The target was the DUF2806 domain-containing protein from Enterobacter hormaechei.

Target sequence: MDKRDAELITTLGTTVWNQHNLPLPIVFSYEDDSIQKIGLNYDSLRHLESIGVITLGNMSYSVQFEKDFGYFIYYGRTIVIKINTSNKNPFLPKKPNSVDIGMVLLTNIGRELIRICGSKPDEDYFYSTLQEFMEENEVFTPLQ

Starting minibinder: QVINVGSPDSEYWKGVDREEAKKEAAKVIAQIERALKENPEKYSPEQLEILLEKKHELLEFILQ

In silico complex, binder last:
């Protein structure tokens, strides 16, 4: 792994949240301004996939909670989410208690590299991601 | 394509360090306690009930 790969992994780390010590990048679209501003784009994500750090999905990955609420942690800030369970079309079944987390999933190698990459939070990314969560969920005032 | 990777049965959940997860849970419990003490007015009554339920669940997790 060369220095440019390490720098790109550190950049990816700015999108990483945690749940029960499970690191989860949250990237809804590589076209989002907040994502491109931190230095990620389609080419860099494809490269991270090619070196075995992530898997890119054609559709959103999701996390399933045990109940219709759960949390994610972003660099010490905890966001509690209650999933909107209002009447949805019953002919389009979805996994219960699931929250979309976007197009990126870490591999086992990626998880280990993220733990040591030394990445830093980004406020524009954090609030942009909160806005995306609020489109489908009730998002509590962040805990600190 | 709809992929759910957060299920307890999924391959993605393998390898979670439970001791580190317990440390994280303790931090979240402390954050809930602080919010209830210092800023309860920022949460609806329903939200406060969810925070208390989450705190209880995390306490049980730590004791396993």
């Amino acid at each position: 792994m060369d220095k440019r790969d390490a720098e790109l992994i550190t950049t990816l780390g700015t999108t990483v949240w945690n749940q029960h010590n499970l690191p989860l990048p949250i990237v809804f679209s590589y076209e989002d301004d907040s994502i491109q501003k931190i230095g990620l784009n389609y080419d860099s994500l494809r490269h991270l996939e090619s070196i075995g750090v992530i898997t890119l999905g054609n559709m959103s990955y999701s996390v399933q909670f045990e109940k219709d609420f759960g949390y994610f942690i972003y660099y010490g800030r905890t966001i509690v989410i209650k999933i909107n369970t209002s009447n949805k079309n019953p002919f389009l079944p979805k996994k219960p208690n699931s929250v979309d987390i976007g197009m990126v999933l870490l591999t086992n190698i990626g998880r280990e590299l993220i733990r040591i990459c030394g990445s830093k939070p980004d406020e524009d990314y954090f609030y942009s991601t909160l806005q995306e969560f609020m489109e489908e969920n009730e998002v509590f005032t962040p805990l600190q | 394509q709809v992929i759910n990777v957060g299920s307890p049965d999924s391959e993605y959940w393998k390898g979670v360090d439970r001791e580190e997860a317990k440390k994280e849970a303790a931090k979240v419990i402390a954050q809930i306690e602080r919010a209830l003490k210092e800023n309860p007015e920022k949460y609806s009554p329903e939200q406060l009930e969810i925070l208390l339920e989450k705190k209880h669940e995390l306490l049980e997790f730590i004791l396993q």

Every structure and binding effect here was computed rather than measured.

## Step 1

The binder first received E11Q, Y12Q, L51N and E57W. E11 had no steady partner, but loop residue Y12 lay against target L22, L24, L105 and R111. On helix 2, L51 touched target V80 and F140, and E57 paired with target K67.

Predicted binding went down sharply, and the start remained the reference, our best design so far. No reliable pose emerged, perhaps because two hydrophobic contacts had turned polar.

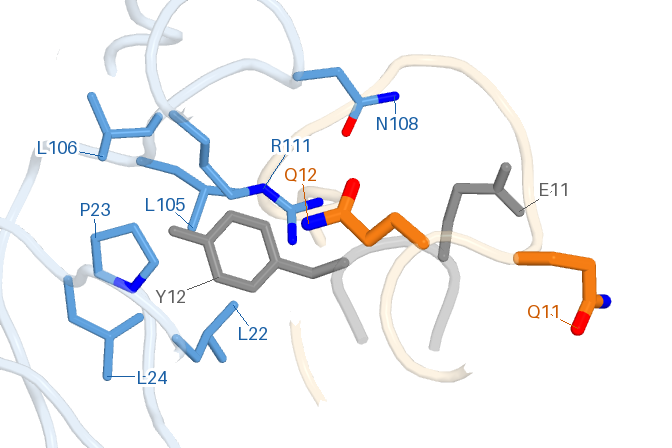
Y12Q and E11Q on the earlier pose near target L22, L105 and R111, with old side chains gray, new ones orange and target residues blue. The close-ups each come from a single predicted structure, whose polar contacts are dashed; the description keeps to bonds found in a majority of the models.

## Step 2

Next came W13Y and E57M. Loop residue W13 rested on target H20 and L22, while E57 made that salt bridge to K67.

Binding-wise, the variant was predicted to be improved, and it became the reference. Y13 kept both contacts and hydrogen-bonded to target Q19. M57 traded the salt bridge for packing against target E66, K67 and F69. Either change could have helped.

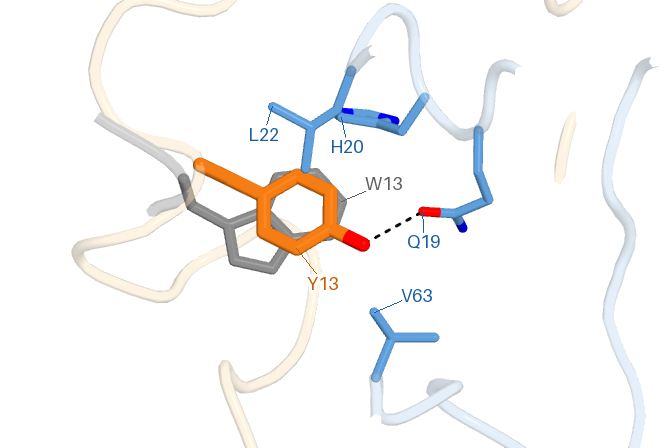
W13Y beside target Q19, H20 and L22.

## Step 3

Y43Q and L51Y changed two neighbours of target F140. Loop residue Y43 also touched target T141, and L51 target V80.

Compared with the reference, this binder showed a large loss of predicted affinity and could not be placed reliably. Losing a ring at 43 or burying a hydroxyl at 51 may have been responsible.

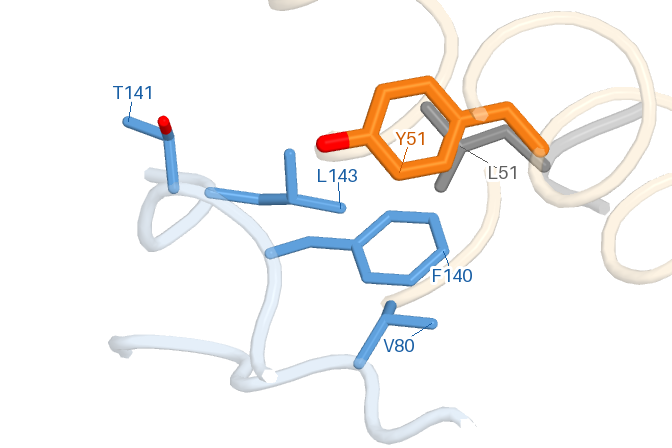
L51Y on the earlier pose, near target V80 and F140.

## Step 4

On the binder's strand came V2H and I3V. V2 only grazed the target, whereas I3 touched target Y61 and paired backbones with S60 and S62.

Modelled engagement waned steeply, leaving no trustworthy pose. Valine normally suits strands, so lost packing was one possibility, but the cause stayed unclear.

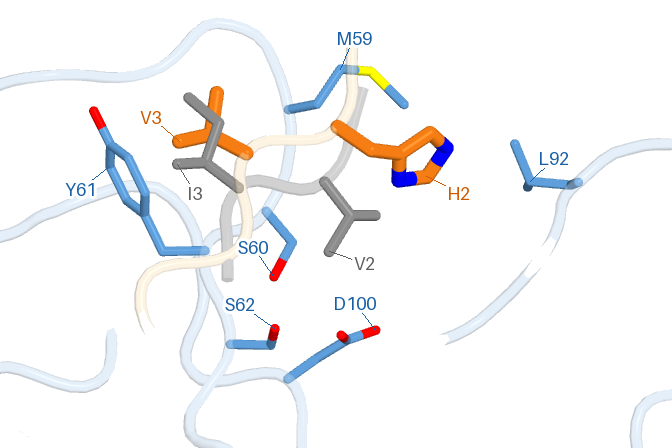
I3V and V2H beside target S60, Y61 and S62.

## Step 5

V2H returned, now with Y12A. Besides touching target L22, L105 and R111, Y12 hydrogen-bonded to the target's L106 backbone.

Predicted binding fell a long way, with no dependable pose. Removing the ring plausibly emptied a hydrophobic patch, though this pair did not isolate that effect.

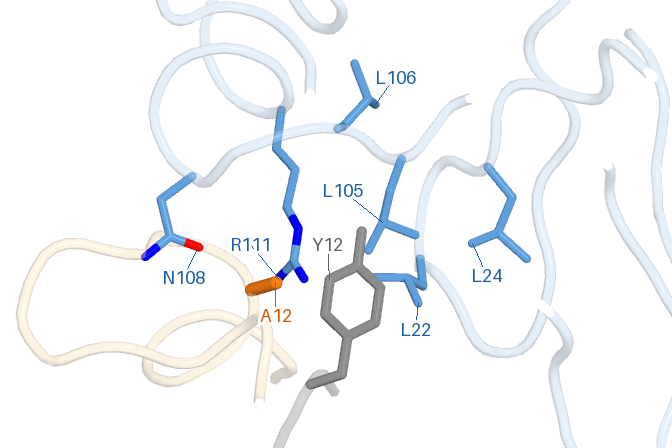
Y12A on the earlier pose, near target L22, L105, L106 and R111.

## Step 6

This step combined Q1N, N4L, A21K and E24D. Q1 touched target M59, and N4 target S62 and K95. On helix 1, A21 faced target H20, while E24 hydrogen-bonded to target Y71 and the backbone of H20 and N21.

In the prediction, binding was badly impaired. D24 kept the backbone bonds but lost target Y71 and I73, probably for lack of reach. L4 lost the S62 bond and N1 loosened, while K21 still touched H20.

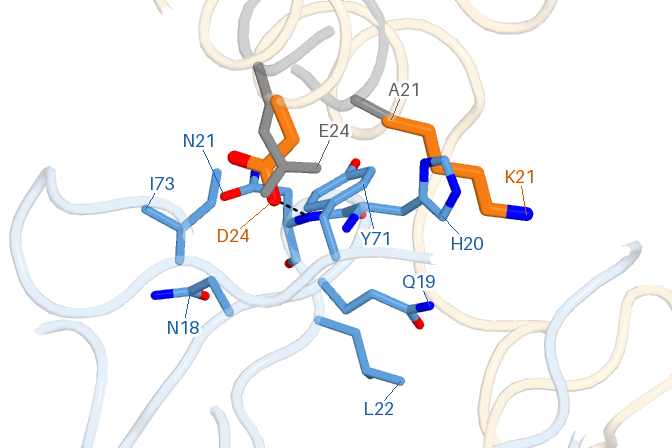
E24D and A21K beside target H20, N21, Y71 and I73.

## Step 7

Then came N4I, N39E, L51F and K54L. N4 hydrogen-bonded to target S62, and loop residue N39 had no steady partner. L51 met target V80 and F140, and K54 lay on target F69 and Y71.

Against the reference, the binder gained predicted affinity, and all four substitutions were carried forward. I4 packed against target V63 and L105, and the strand's pairing shifted from binder I3 to V2 and I4. F51 added target P142, L54 added V80, and E39 merely brushed L143. Better coverage of nonpolar surface was the likely shared benefit.

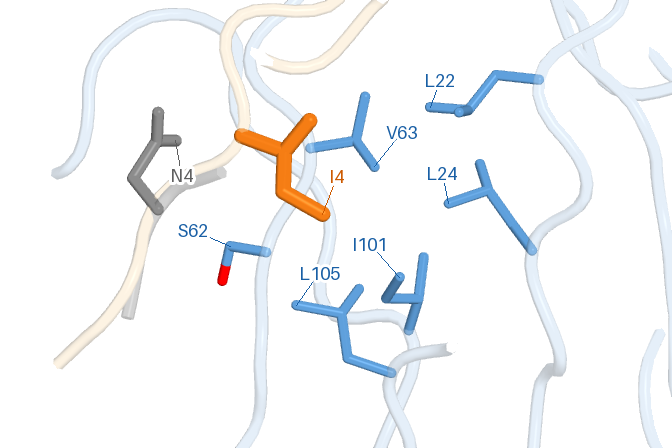
N4I near target S62, V63 and L105, with the old binder laid onto the new pose.

## Step 8

V2H was paired with E11P. V2 now touched target Y61 and paired backbones with S62; E11 still had no steady partner.

Computed engagement persisted about unchanged, so the reference stayed. H2 lost the Y61 packing but kept the backbone bond, which needs no particular side chain. P11 made no lasting contact.

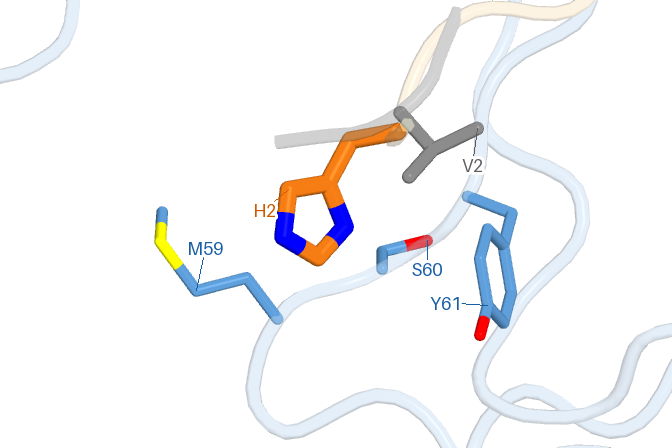
V2H beside target M59, S60 and Y61.

## Step 9

Here the substitutions were Q1N, V2I, Y12A and A21K. Q1 was only loosely engaged. V2 lay on target Y61, Y12 on L22, L105 and R111, and A21 on H20.

Predicted binding went down. I2 preserved valine's contacts, but A12 and K21 hardly reached their partners, making those two the likelier causes.

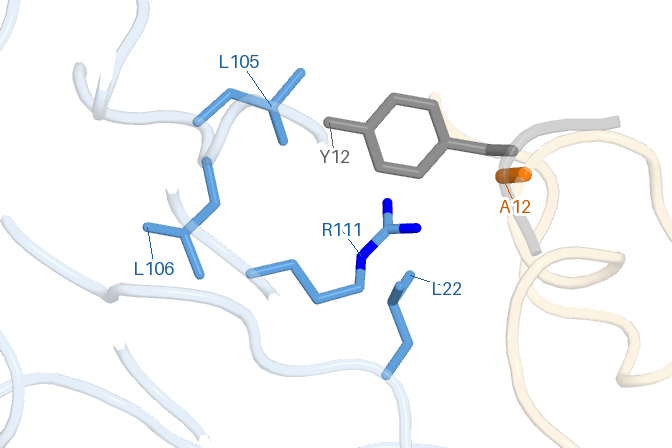
Y12A beside target L22, L105, L106 and R111.

## Step 10

V2S, K14Q, E24N and M57E followed. V2 touched target Y61, and loop residue K14 skimmed R111. E24 bridged target H20, N21 and Y71, and M57 covered target K67 and F69.

As for binding, the variant was predicted to be impaired. N24 kept only its bond to the H20 backbone. E57 regained the salt bridge but lost F69, S2 lost Y61, and binder I4 lost its backbone pairing. Any of these could have contributed.

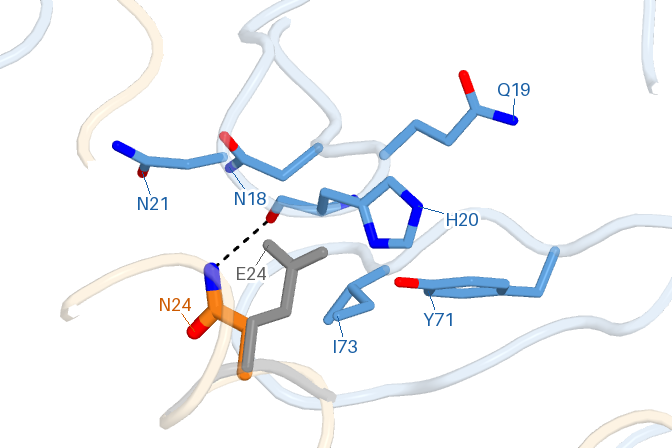
E24N beside target H20, N21, Y71 and I73.

## Step 11

Next were K14R, R34F, E38K and F51K. K14 skimmed target R111. On helix 1, R34 and E38 touched target L143, with R34 also bonding to Q144. F51 sat among target V80, F140 and P142.

Relative to the reference, predicted affinity dropped greatly, and no convincing pose remained. A charge in that nonpolar site seemed costly, though the other changes may have mattered too.

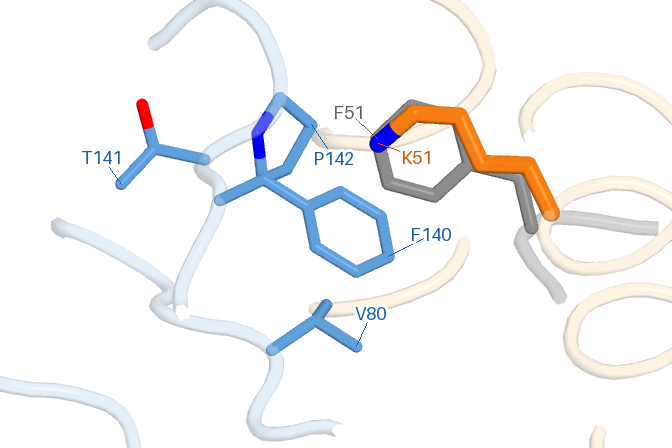
F51K on the earlier pose, near target V80, F140 and P142.

## Step 12

V2H and A21K changed the valine against target Y61 and the alanine against target H20.

Predicted engagement waned. H2 kept valine's contacts, while K21 scarcely touched H20 and binder Y12 lost two hydrogen bonds. Since V2H had been tolerated in step 8, the lysine was the likelier cause, perhaps through its bulk.

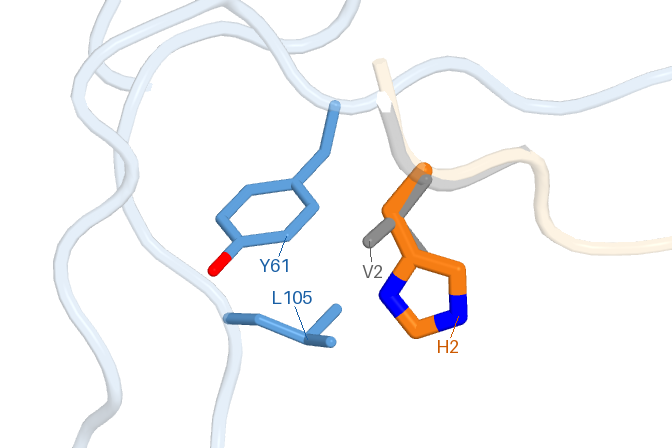
V2H with target Y61 and L105.

## Step 13

V2H, again beside target Y61, now came with K42L, at a loop position without a steady partner.

Predicted binding stayed about put, and the reference was retained. H2 kept the backbone pairing and touched target M59 and Y61. L42 found no partner, so its hydrophobicity apparently offered nothing.

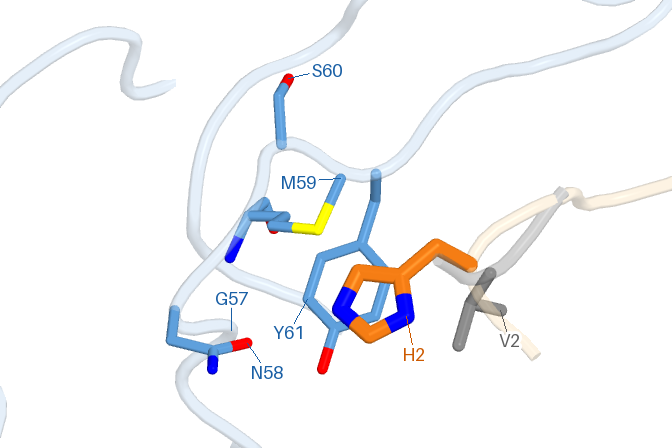
V2H beside target M59, S60 and Y61.

## Step 14

V2A and E24D shortened two side chains: one against target Y61, the other spanning target H20, N21, Y71 and I73.

Binding, as modelled, was impaired. Both new residues made only glancing contact, and their hydrogen bonds to the target disappeared. Aspartate again looked too short, although alanine may have shared the blame.

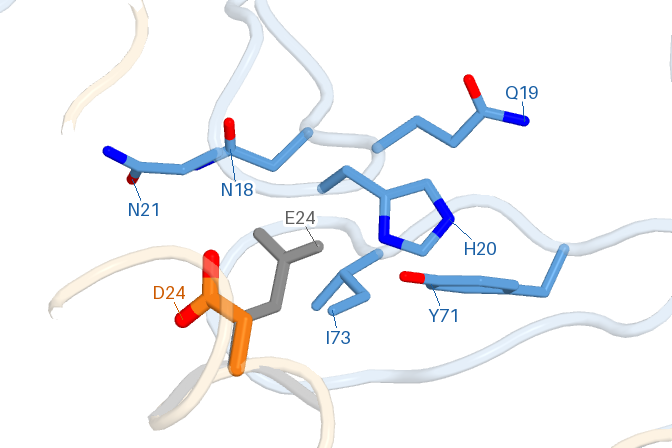
E24D beside target H20, N21, Y71 and I73.

## Step 15

V28T and F51E altered one residue on each helix. V28 rested on target Y71 and T78, and F51 on target V80, F140 and P142.

Beside the reference, this binder lost a great deal of predicted affinity. It adopted a different pose, with T28 bonding to target T78 and E51 to target R77 and Y127. Those polar contacts apparently could not replace the hydrophobic ones.

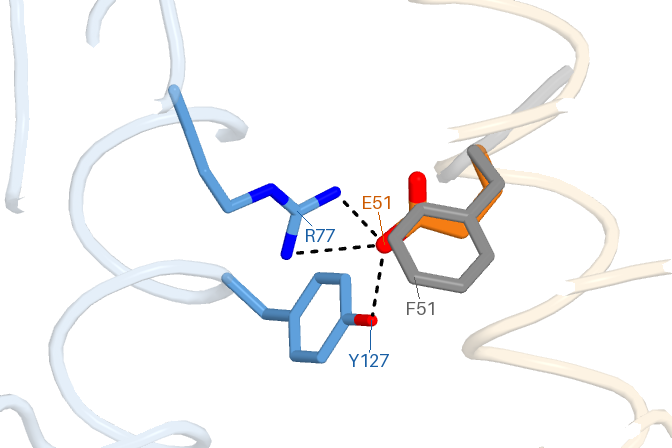
F51E near target R77 and Y127, with the old binder laid onto the new pose.

## Step 16

This step brought V28W, I32M, R34M and M57Q. V28 touched target Y71 and T78, and I32 brushed P142. R34 held target L143 and Q144, and M57 target K67 and F69.

Computed engagement weakened drastically, without a credible pose. Tryptophan may have crowded the interface, but the four effects could not be separated.

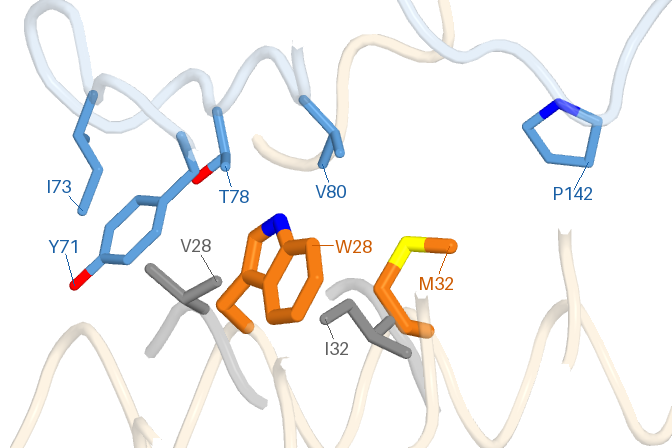
V28W and I32M near target Y71, T78 and P142.

## Step 17

E20R, R34Q, Y43R and L54F came together. E20 grazed target N21, and R34 bonded to target Q144. Y43 lay on target F140 and T141, and L54 on target F69, Y71 and V80.

Predicted binding went far down. R20 now packed against N21 and F54 kept leucine's partners, but R43 lost F140 and Q34 lost Q144. A poorer fit along the target's C-terminal stretch was one plausible reason.

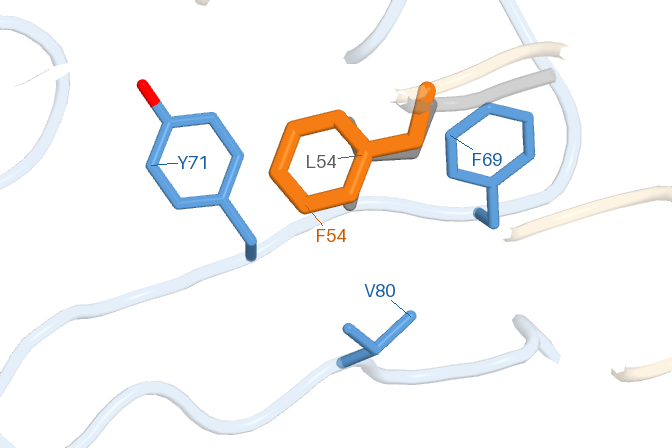
L54F beside target F69, Y71 and V80.

## Step 18

I3R and F61L changed opposite ends of the binder. I3 lightly touched target S62 and Q64, while F61, on helix 2, lay against target H20.

Binding-wise, the variant was predicted to be impaired. R3 remained marginal, binder V2 and I4 lost their bonds to target S62, and L61 hardly reached H20. Either a disturbed strand or the missing ring could have explained it.

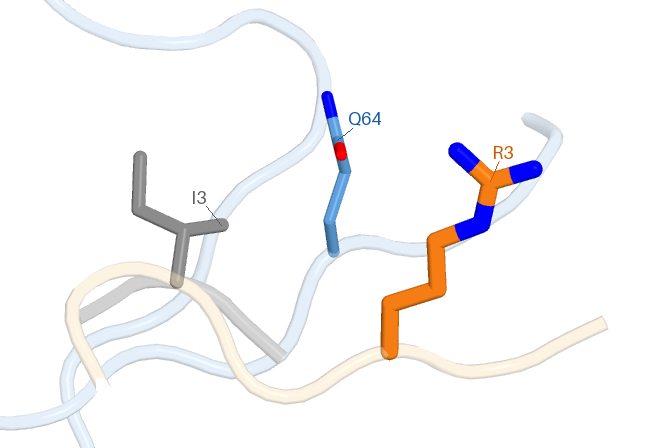
I3R near target Q64, with the old binder laid onto the new pose.

## What the predictions favored

The best design came from step 7 and carried N4I, W13Y, N39E, L51F, K54L and E57M.

Final sequence: QVIIVGSPDSEYYKGVDREEAKKEAAKVIAQIERALKEEPEKYSPEQLEIFLELKHMLLEFILQ

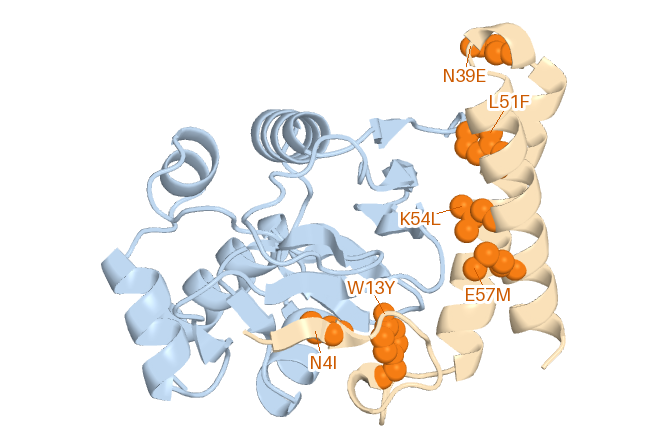
The final complex, with the target pale blue, the binder pale orange and side chains that differ from the start as orange spheres.

So what did this target want? Because substitutions came in groups, the preferences remained inferences. The predictions favored a strand paired with target S62 and Q64, with isoleucine at binder position 4. In the following loop, they favored tyrosines at 12 and 13, both packing against target L22 and making hydrogen bonds.

On helix 1, they favored a small residue at 21, glutamate's full reach at 24 and valine at 28, with Q31 and R34 meeting the target's tail. Y43 and the nonpolar I50, F51, L54 and M57 covered the target surface formed by F69, Y71, V80 and F140, while F61 met target H20.

Positions 11 and 42 tolerated the changes seen in steps 8 and 13, as did position 2. The things to avoid, by these predictions, were polar or charged groups at 51, a shorter side chain at 24, lysine at 21, and removing the rings at 12 or 43.